Antibody design against a bacterial plasmid maintenance system killer protein

The target is a bacterial protein annotated as a plasmid maintenance system killer, and the binder is an antibody Fv. No experiments stand behind this account, so every structure and every effect on binding is a computed prediction.

Target sequence: MIKNIVGKITKDIAGKGTSKKFPKKLNDRAIFILMALSDVNDFKDLKKICEPPSLKIHKLKGSMKDYWSITIQKPWCIIFKYHRGDFIDVEIGDYHD

Starting antibody: VH: QVQLVQSGAEVKKPGSSVKVSCKASGGDFLLYSFSWVRQAPGQGLEWMGWIRAGMGKTNYAQKFQGRVIITADESSNTAYMELNSLKSEDTAVYYCAKLWFFINFDGKVRYNMLLEIWGQGTMVTVSS VL: DIVLTQTPLSLPVSLGDQASISCRSSQSLVDSNGNTWLHWYLQKPGQSPKLLIYKASNRASGVPDRFSGSGSGTDFTLKISRVEAEDLGVYFCSQSFQDGTSTFGAGTKLELK

Structure prediction before any mutation:
């Protein structure tokens, strides 16, 4: 379950379906990933949904080692923490590196 | 833009089943959700259920639970609605529609939706 | 379940008239974030329904500005400032306030006198 979302882009895409700071061509993809996070009960189900190579799910390193990332389309991704079936601090962002 | 083209009209006998198709073009099929709505002659609109094509998750209206099966096939970019144990009351035009989902976070997750793009409709006549 | 009551069920008009269609909900359609989950669809004769107004007052793409939606809470109105022949058909209100579901009003037929 998604526990919370972070940032204006994330809140706009989730609640309004669009954001001025986010490419409109990517709206459907971002919404799909957010719905997948809200619907899955465990991490195995999420990995199965992300099997298509274009979604690339991976764990971040360094100062963000507690975060996972799902690619929307470079440079855009969704990051989050995962704990006992919950997705925490879910955020759409532009992460070039 | 997304376009939805449905299968042709069907005439069925009571007790049989019908499977209506809804082919999507102009987008990424696995990202979409599809709803089915019917309209009996001279009547209003009745929501039947939806599917999330990429995840296969479904939700059915209580009235149709146990009789309706909604599926999606990525290889053909087609959503399907199958209605079993047909009765004369099931005579209607059946529409598919692409959904626009909204996700609200207010202590819990809630889904709000609207039917953004509609197919042309499929007439199903159930008569003996 | 949320019940939507549309009035009138039939609205005879002359071209150029102003038209007003009402939709009343059995409970509030406003969420805790202030969003209103009431929508309007138009079904022209022989056609499928099309989205006209969403979230009470937002016109869908390509909808002329003579259409306006208003209301909050339980009472909603669709207005057409000057009826044209292409506006004839059945208008449905719909709610999507209930989680993951949708229901429709009975419809209002806009027709020539």
């Amino acid at each position: 379950m998604i526990k919370n979302i972070v940032g204006k882009i994330t809140k706009d895409i989730a609640g309004k379906g669009t954001s001025k700071k986010f490419p409109k061509k990517l709206n459907d993809r971002a919404i799909f990933i957010l719905m997948a996070l809200s619907d899955v009960n465990d991490f195995k189900d999420l990995k199965k949904i992300c099997e298509p190579p274009s979604l690339k799910i991976h764990k971040l390193k360094g100062s963000m080692k507690d975060y996972w990332s799902i690619t929307i389309q470079k440079p855009w991704c969704i990051i989050f923490k995962y704990h006992r079936g919950d997705f925490i601090d879910v955020e759409i962002g532009d992460y070039h590196d | 833009q997304v376009q939805l083209v449905q299968s042709g009209a069907e005439v069925k006998k009571p007790g049989s089943s019908v499977k209506v198709s809804c082919k999507a073009s102009g987008g990424d099929f696995l990202l979409y959700s599809f709803s089915w709505v019917r309209q009996a002659p001279g009547q209003g609109l009745e929501w039947m259920g939806w599917i999330r094509a990429g995840m296969g998750k479904t939700n059915y209206a209580q009235k149709f639970q146990g009789r309706v099966i909604i599926t999606a096939d990525e290889s053909s970019n087609t959503a399907y609605m199958e209605l079993n144990s047909l009765k004369s009351e099931d005579t209607a035009v059946y529409y598919c529609a692409k959904l626009w989902f909204f996700i609200n976070f207010d202590g819990k997750v809630r889904y709000n939706m609207l039917l953004e793009i509609w197919g042309q409709g499929t007439m199903v006549t159930v008569s003996s | 379940d949320i019940v939507l009551t549309q009035t009138p069920l039939s609205l005879p008009v002359s071209l150029g008239d102003q038209a007003s269609i009402s939709c009343r909900s059995s409970q509030s359609l406003v969420d805790s974030n202030g969003n209103t989950w009431l929508h309007w669809y138009l079904q022209k004769p022989g056609q499928s329904p099309k989205l006209l107004i969403y979230k009470a007052s937002n016109r869908a793409s390509g909808v002329p500005d003579r259409f306006s939606g208003s209301g909050s809470g339980t009472d909603f109105t669709l207005k057409i400032s000057r009826v044209e022949a292409e506006d004839l058909g059945v208008y449905f209100c719909s709610q999507s306030f209930q989680d993951g579901t949708s229901t429709f009003g009975a419809g209002t037929k806009l027709e020539l006198k």

The site is mostly helical. It runs from Asp28 and Arg29 across a nonpolar stretch, including Phe32, Leu34 and Met35, to Ser38 and Asp39. Beside it lie the segment from Ala14 to Gly17, Ile2 and Ile5 near the amino terminus, and Ile49 and Leu55.

Antibody residues carry H: for the heavy chain or L: for the light, and are numbered sequentially along each chain. Residues without a prefix belong to the target. Each variant is built on and compared with the baseline, the best design up to that point.

What does H:D28R, a charge reversal in CDR-H1, do? Computed binding goes up, and the variant becomes the baseline. H:Asp28 forms a salt bridge with Arg29, whereas the arginine puts a positive charge beside that positive residue. This would ordinarily be unfavorable, so the contacts do not explain the gain.

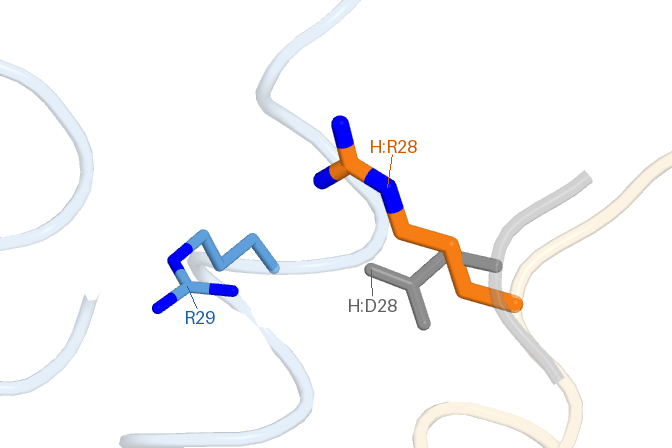
H:D28R next to target Arg29, with the old side chain gray, the new one orange and target residues blue. Only one of the repeated predictions is pictured each time, with dashes for its possible hydrogen bonds; the text goes by what most predictions agree on, which may be fewer bonds.

How does H:Y111A fare in CDR-H3? It is predicted to diminish binding and is dropped. The tyrosine lies against Met35 and hydrogen bonds to Ser38, while alanine is too short to keep any lasting hold on the target. H:Arg52 and H:Lys57 settle against Asp39, but this apparently cannot replace a side chain that offers both a nonpolar ring and a hydroxyl.

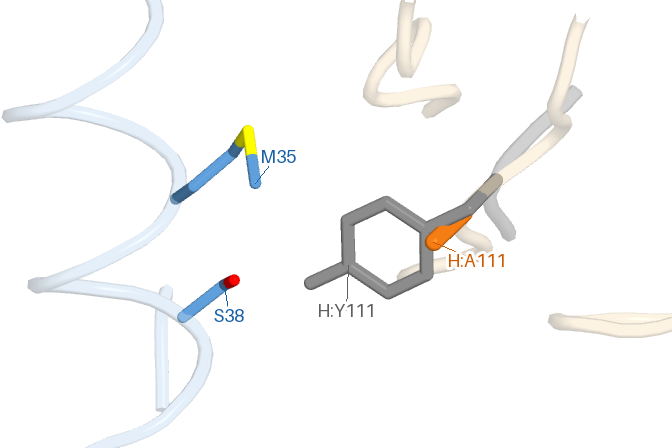
H:Y111A with target Met35 and Ser38.

What about H:F102Q, in the same loop? The predicted effect is negative, so the phenylalanine stays. Its ring rests on Gly15 and Lys16. Glutamine hydrogen bonds to the Gly15 backbone and touches Lys16 and Gly17, and H:Phe105 trades Ile2 for Asn4. Meanwhile H:Leu31 loses Arg29 and H:Trp100 loses Gly17. A flat ring may suit this exposed stretch of backbone better than a flexible polar chain does.

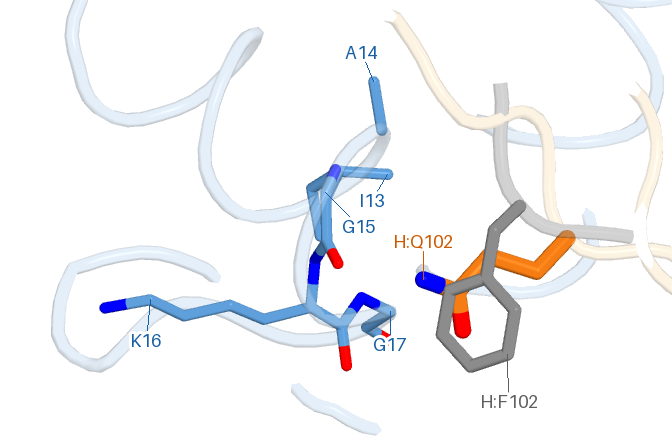
H:F102Q beside the target segment from Ile13 to Gly17.

What comes of the paired CDR-H1 changes H:L30K/L31F? The variant scores above the baseline and replaces it. H:Leu30 only grazes Phe32, but lysine lies along that ring and hydrogen bonds to the Ile49 backbone. H:Phe31 keeps the leucine's contacts with Asp28, Arg29 and Phe32 and extends to Leu55.

Elsewhere, H:Lys98 gains a salt bridge with Asp28 and H:Trp100 a hydrogen bond to the Gly17 backbone, while H:Phe102 leaves Gly15 and H:Tyr111 loses its bond to Ser38. Fuller coverage around Phe32 is a plausible benefit, though the credit cannot be divided between the changes.

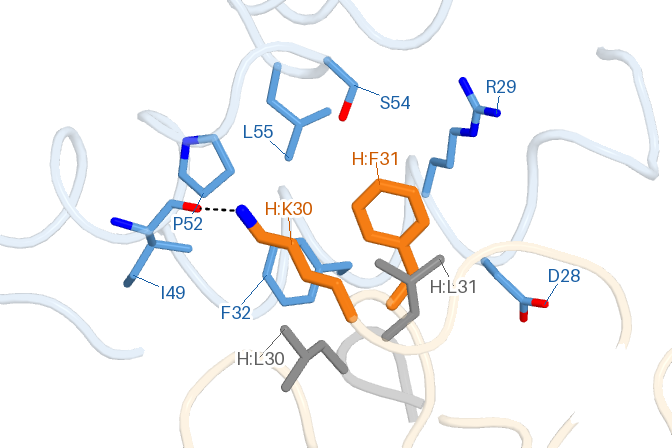
H:L30K/L31F among target residues including Arg29, Phe32, Ile49 and Leu55.

What happens with H:K30G? Computed binding goes down, and the lysine is retained. Glycine scarcely reaches Phe32 and loses the hydrogen bond to Ile49. The cost could come from removing the side chain altogether, or from the flexibility glycine adds to the loop, so it does not show that lysine in particular is needed.

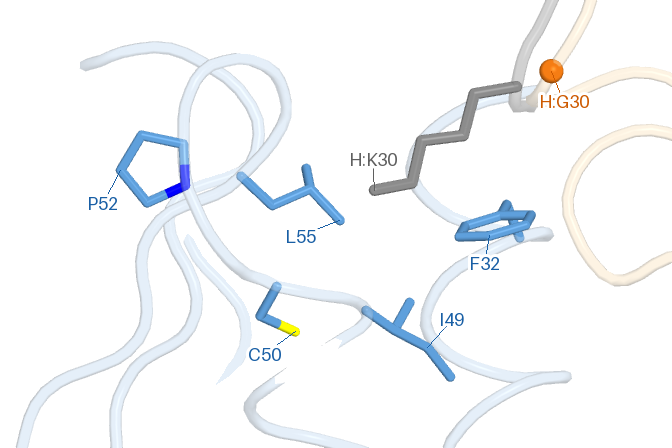
H:K30G near target Phe32, Ile49 and Leu55.

How does H:R28L/V109E, spanning CDR-H1 and CDR-H3, compare? It scores below the baseline and is set aside. Leucine removes the positive charge near Arg29, which it merely brushes, but also gives up the arginine's hydrogen bond to Ser54. H:Val109 lightly touches Ile2 and Ser38, and glutamate finds no regular partner. H:Trp100 exchanges its bond to Gly17 for contacts with Asn27, Asp28 and Ile31, and H:Ile103 loses its packing against Ala14. Either change could be responsible.

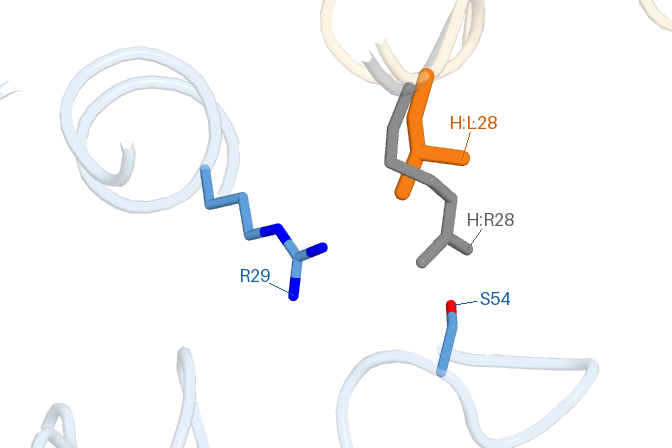
H:R28L with target Arg29 and Ser54.

What is the effect of H:F31T/F101L/F102A? The combination is predicted to be strongly deleterious and is discarded. In the baseline, H:Phe31 covers the patch around Phe32, H:Phe101 meets Met35, and H:Phe102 lies over Lys16 and Gly17. With all of them made smaller, the antibody can no longer be placed reliably on the target, so new contacts cannot be described. The combined loss of aromatic surface is a likely cause, with no single position to blame.

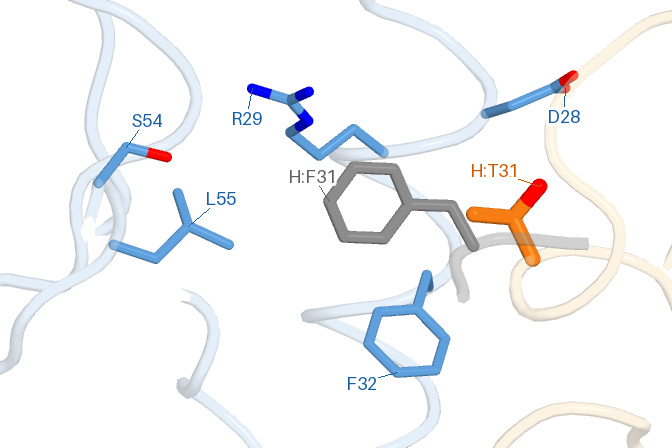
H:F31T with target Asp28, Arg29, Phe32, Ser54 and Leu55.

Where does H:R52K, in CDR-H2, leave the design? It is predicted to boost binding and is carried forward. Like arginine, lysine rests against Met35 and forms a salt bridge with Asp39. The differences appear elsewhere, as H:Met55 gains contact with Met35 and H:Lys30 hydrogen bonds to Ser54. The slimmer side chain may let its neighbor fit more closely while preserving the charge pair.

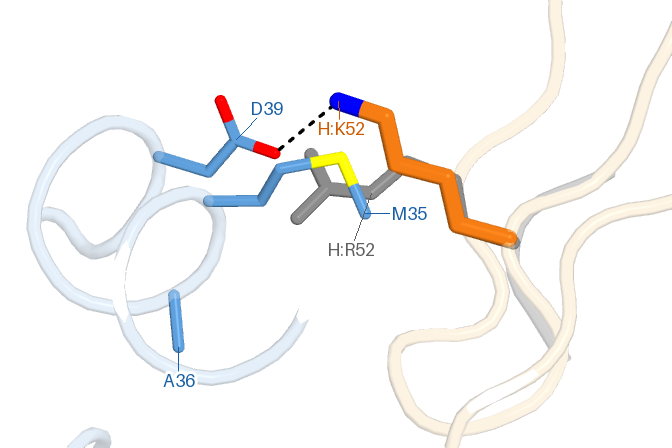
H:R52K with target Met35, Ala36 and Asp39.

And H:M55D, a little further along that loop? Computed binding goes down sharply, and methionine remains. It spans a nonpolar surface made by Phe32, Met35 and Ala36, whereas aspartate brings a negative charge near Asp39. The antibody moves on the target, with H:Lys30 losing its bonds to Ile49 and Ser54 and H:Phe31 parting from Leu55. Lost hydrophobic contact and charge repulsion probably both contribute.

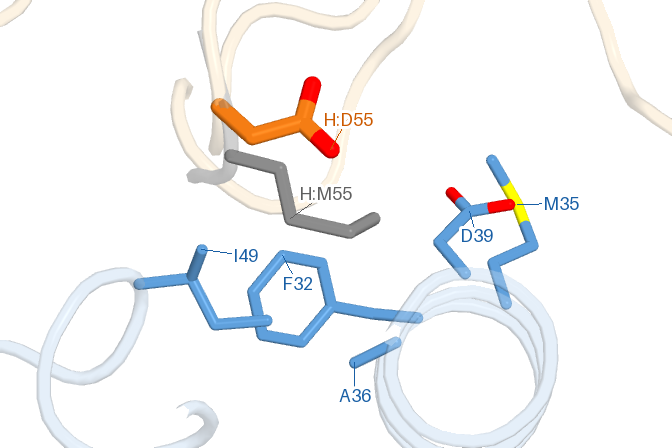
H:M55D with target Phe32, Met35, Ala36, Asp39 and Ile49.

What does H:F102S bring to CDR-H3? The predicted effect is strongly negative, leaving the baseline as it is. Serine hydrogen bonds to the backbone of Ala14 and Gly15 but abandons the ring's contacts with Lys16 and Gly17. H:Trp100 picks up Ile31 while losing its bond to Gly17, and H:Tyr111 no longer lies against Asp39. As with glutamine, new hydrogen bonds seem a poor exchange for the aromatic ring.

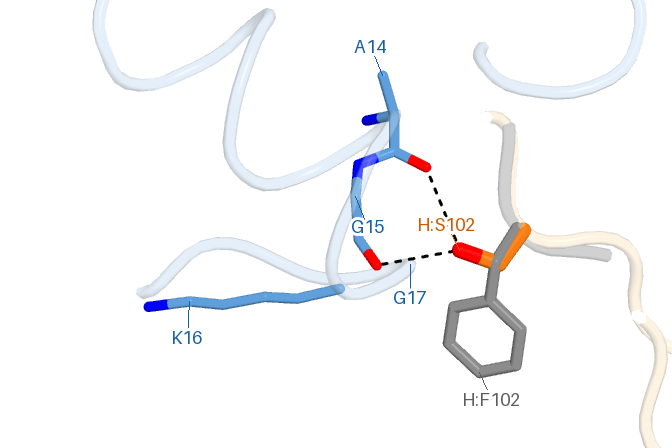
H:F102S beside target Ala14, Gly15, Lys16 and Gly17.

How is H:S33T received in CDR-H1? The variant scores below the baseline and is not kept. Serine and threonine both make only glancing contact with Met35, so the interface offers no clear reason for the drop.

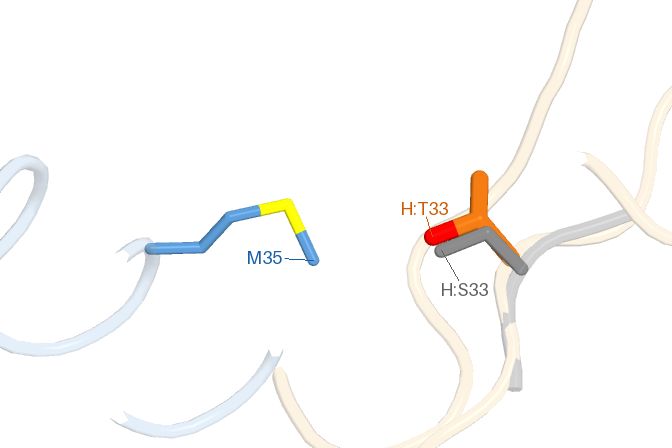
H:S33T near target Met35.

What follows from H:I103S in CDR-H3? It is predicted to be about neutral, and the baseline keeps isoleucine. Serine gives up the contacts with Leu34 and Met35 but preserves the main-chain hydrogen bond to the Ala14 backbone. H:Trp100 gains Ile13, Asn27 and Ile31 while losing its bond to Gly17, H:Phe102 also leaves Gly17, and H:Val109 leaves Ser38. The surviving backbone bond and the tryptophan's new contacts may offset these losses.

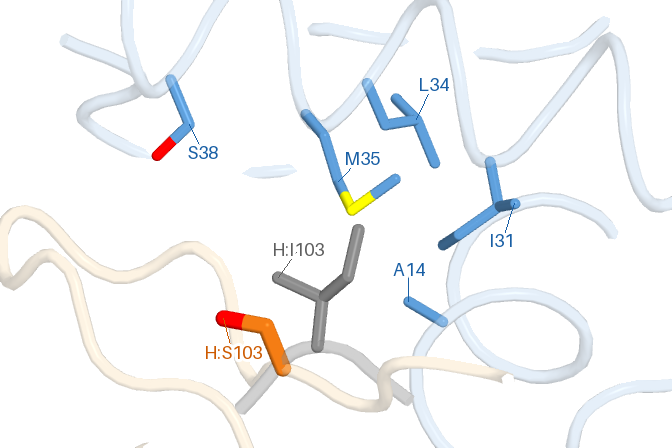
H:I103S with target Ala14, Ile31, Leu34, Met35 and Ser38.

What of H:W100T, in the same loop? Computed binding is essentially unchanged, and the change is not adopted. Tryptophan touches Gly17 and hydrogen bonds to its backbone, while threonine just skims Ile31. Those tryptophan contacts therefore appear dispensable in this baseline.

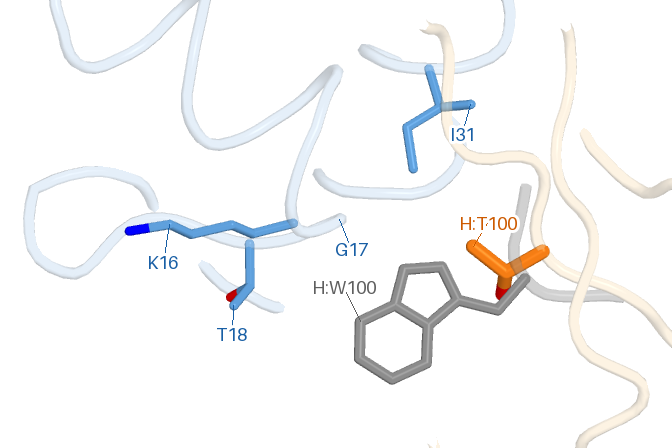
H:W100T with target Lys16, Gly17, Thr18 and Ile31.

How does H:R28D/K30L/S102T, with its first two changes in CDR-H1 and the last, L:S102T, in the light chain, turn out? It is predicted to be beneficial and becomes the baseline. Both heavy-chain positions return to their starting residues. H:Asp28 restores the salt bridge with Arg29, replacing an arginine that sat near that positive charge and touched Ser54. H:Leu30 has only faint contact with Phe32 and lacks the lysine's bonds to Ile49 and Ser54. In CDR-L3, neither serine nor threonine engages the target consistently.

The salt bridge is a tempting explanation, but arginine scored above aspartate in the starting design. The preference may depend on the surrounding residues, and none of these changes is isolated here.

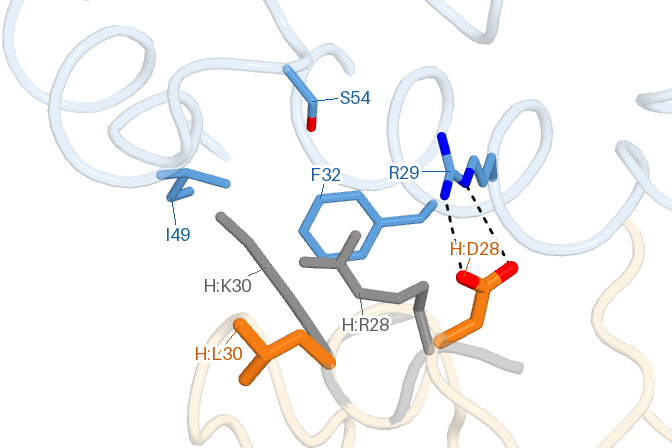
H:R28D/K30L with target Arg29, Phe32, Ile49 and Ser54.

What does H:I103E do to CDR-H3? It is predicted to diminish binding greatly and is rejected. Isoleucine nestles against Ala14, Leu34 and Met35 and makes the backbone bond to Ala14. Glutamate loses all of this and ends up near the negative Asp39. H:Met55 also loses Asp39, H:Val109 loses Ser38, and H:Tyr111 loses its bond to the Met35 backbone. Since serine was tolerated, the added charge and the broken backbone bond are likelier causes than the loss of nonpolar bulk alone.

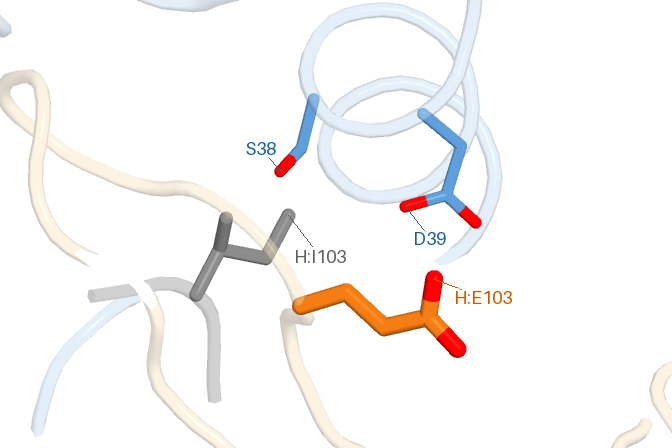
H:I103E with target Ser38 and Asp39, showing the old binder laid onto the new pose.

And how does H:W100S compare? The predicted effect is negative, so tryptophan stays. Serine loses the contact and hydrogen bond with Gly17 and finds no stable replacement. H:Met55 slips away from Asp39, and H:Ile103 no longer presses against Ala14. Threonine also lost Gly17 without penalty, so that loss alone is an incomplete explanation. Threonine's extra methyl group might matter, as might the different baseline.

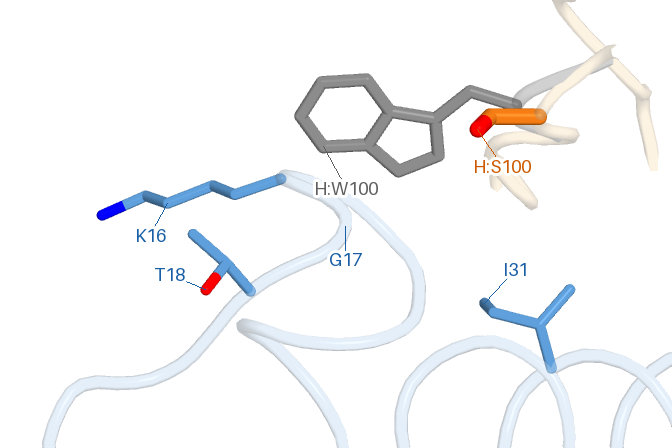
H:W100S with target Lys16, Gly17, Thr18 and Ile31.

The best design overall is the baseline left by the combined changes at H:28, H:30 and L:102. It differs from the start by H:L31F, H:R52K and L:S102T, its computed binding is far above that of the starting antibody, and its interface is predicted with confidence.

Final antibody: VH: QVQLVQSGAEVKKPGSSVKVSCKASGGDFLFYSFSWVRQAPGQGLEWMGWIKAGMGKTNYAQKFQGRVIITADESSNTAYMELNSLKSEDTAVYYCAKLWFFINFDGKVRYNMLLEIWGQGTMVTVSS VL: DIVLTQTPLSLPVSLGDQASISCRSSQSLVDSNGNTWLHWYLQKPGQSPKLLIYKASNRASGVPDRFSGSGSGTDFTLKISRVEAEDLGVYFCSQSFQDGTTTFGAGTKLELK

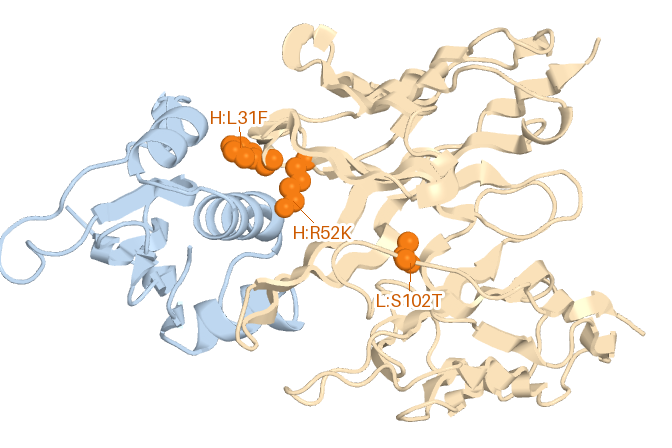
The whole final complex, with the target pale blue, the binder pale orange and the side chains that differ from the start as orange spheres.

What, then, does this target want from a binder? The predictions favor broad nonpolar and aromatic coverage, with H:Met55 across Phe32, Met35 and Ala36, H:Tyr111 against Met35, and H:Phe102 over Lys16 and Gly17. H:Phe31, reaching Phe32 and Leu55, belongs to this pattern, though it was never changed alone. The same caution applies to H:Phe101 on Met35, and H:Phe105 on Ile2 and Ile5 is untested.

The favored designs also meet the target's acidic residues with positive charges: H:Lys52 and H:Lys57 at Asp39, and H:Lys98 at Asp28. At H:52, lysine scores above arginine. H:103 appears to need an uncharged residue that preserves the backbone bond to Ala14, H:100 accepts tryptophan or, in one baseline, threonine, and the best charge at H:28 seems to depend on context.

Above all, the predictions argue against acidic side chains at H:55 and H:103, near Asp39, against trading the H:102 ring for polar hydrogen bonds, and against removing several aromatic rings at once. Glycine at H:30, threonine at H:33, serine at H:100 and alanine at H:111 are also disfavored.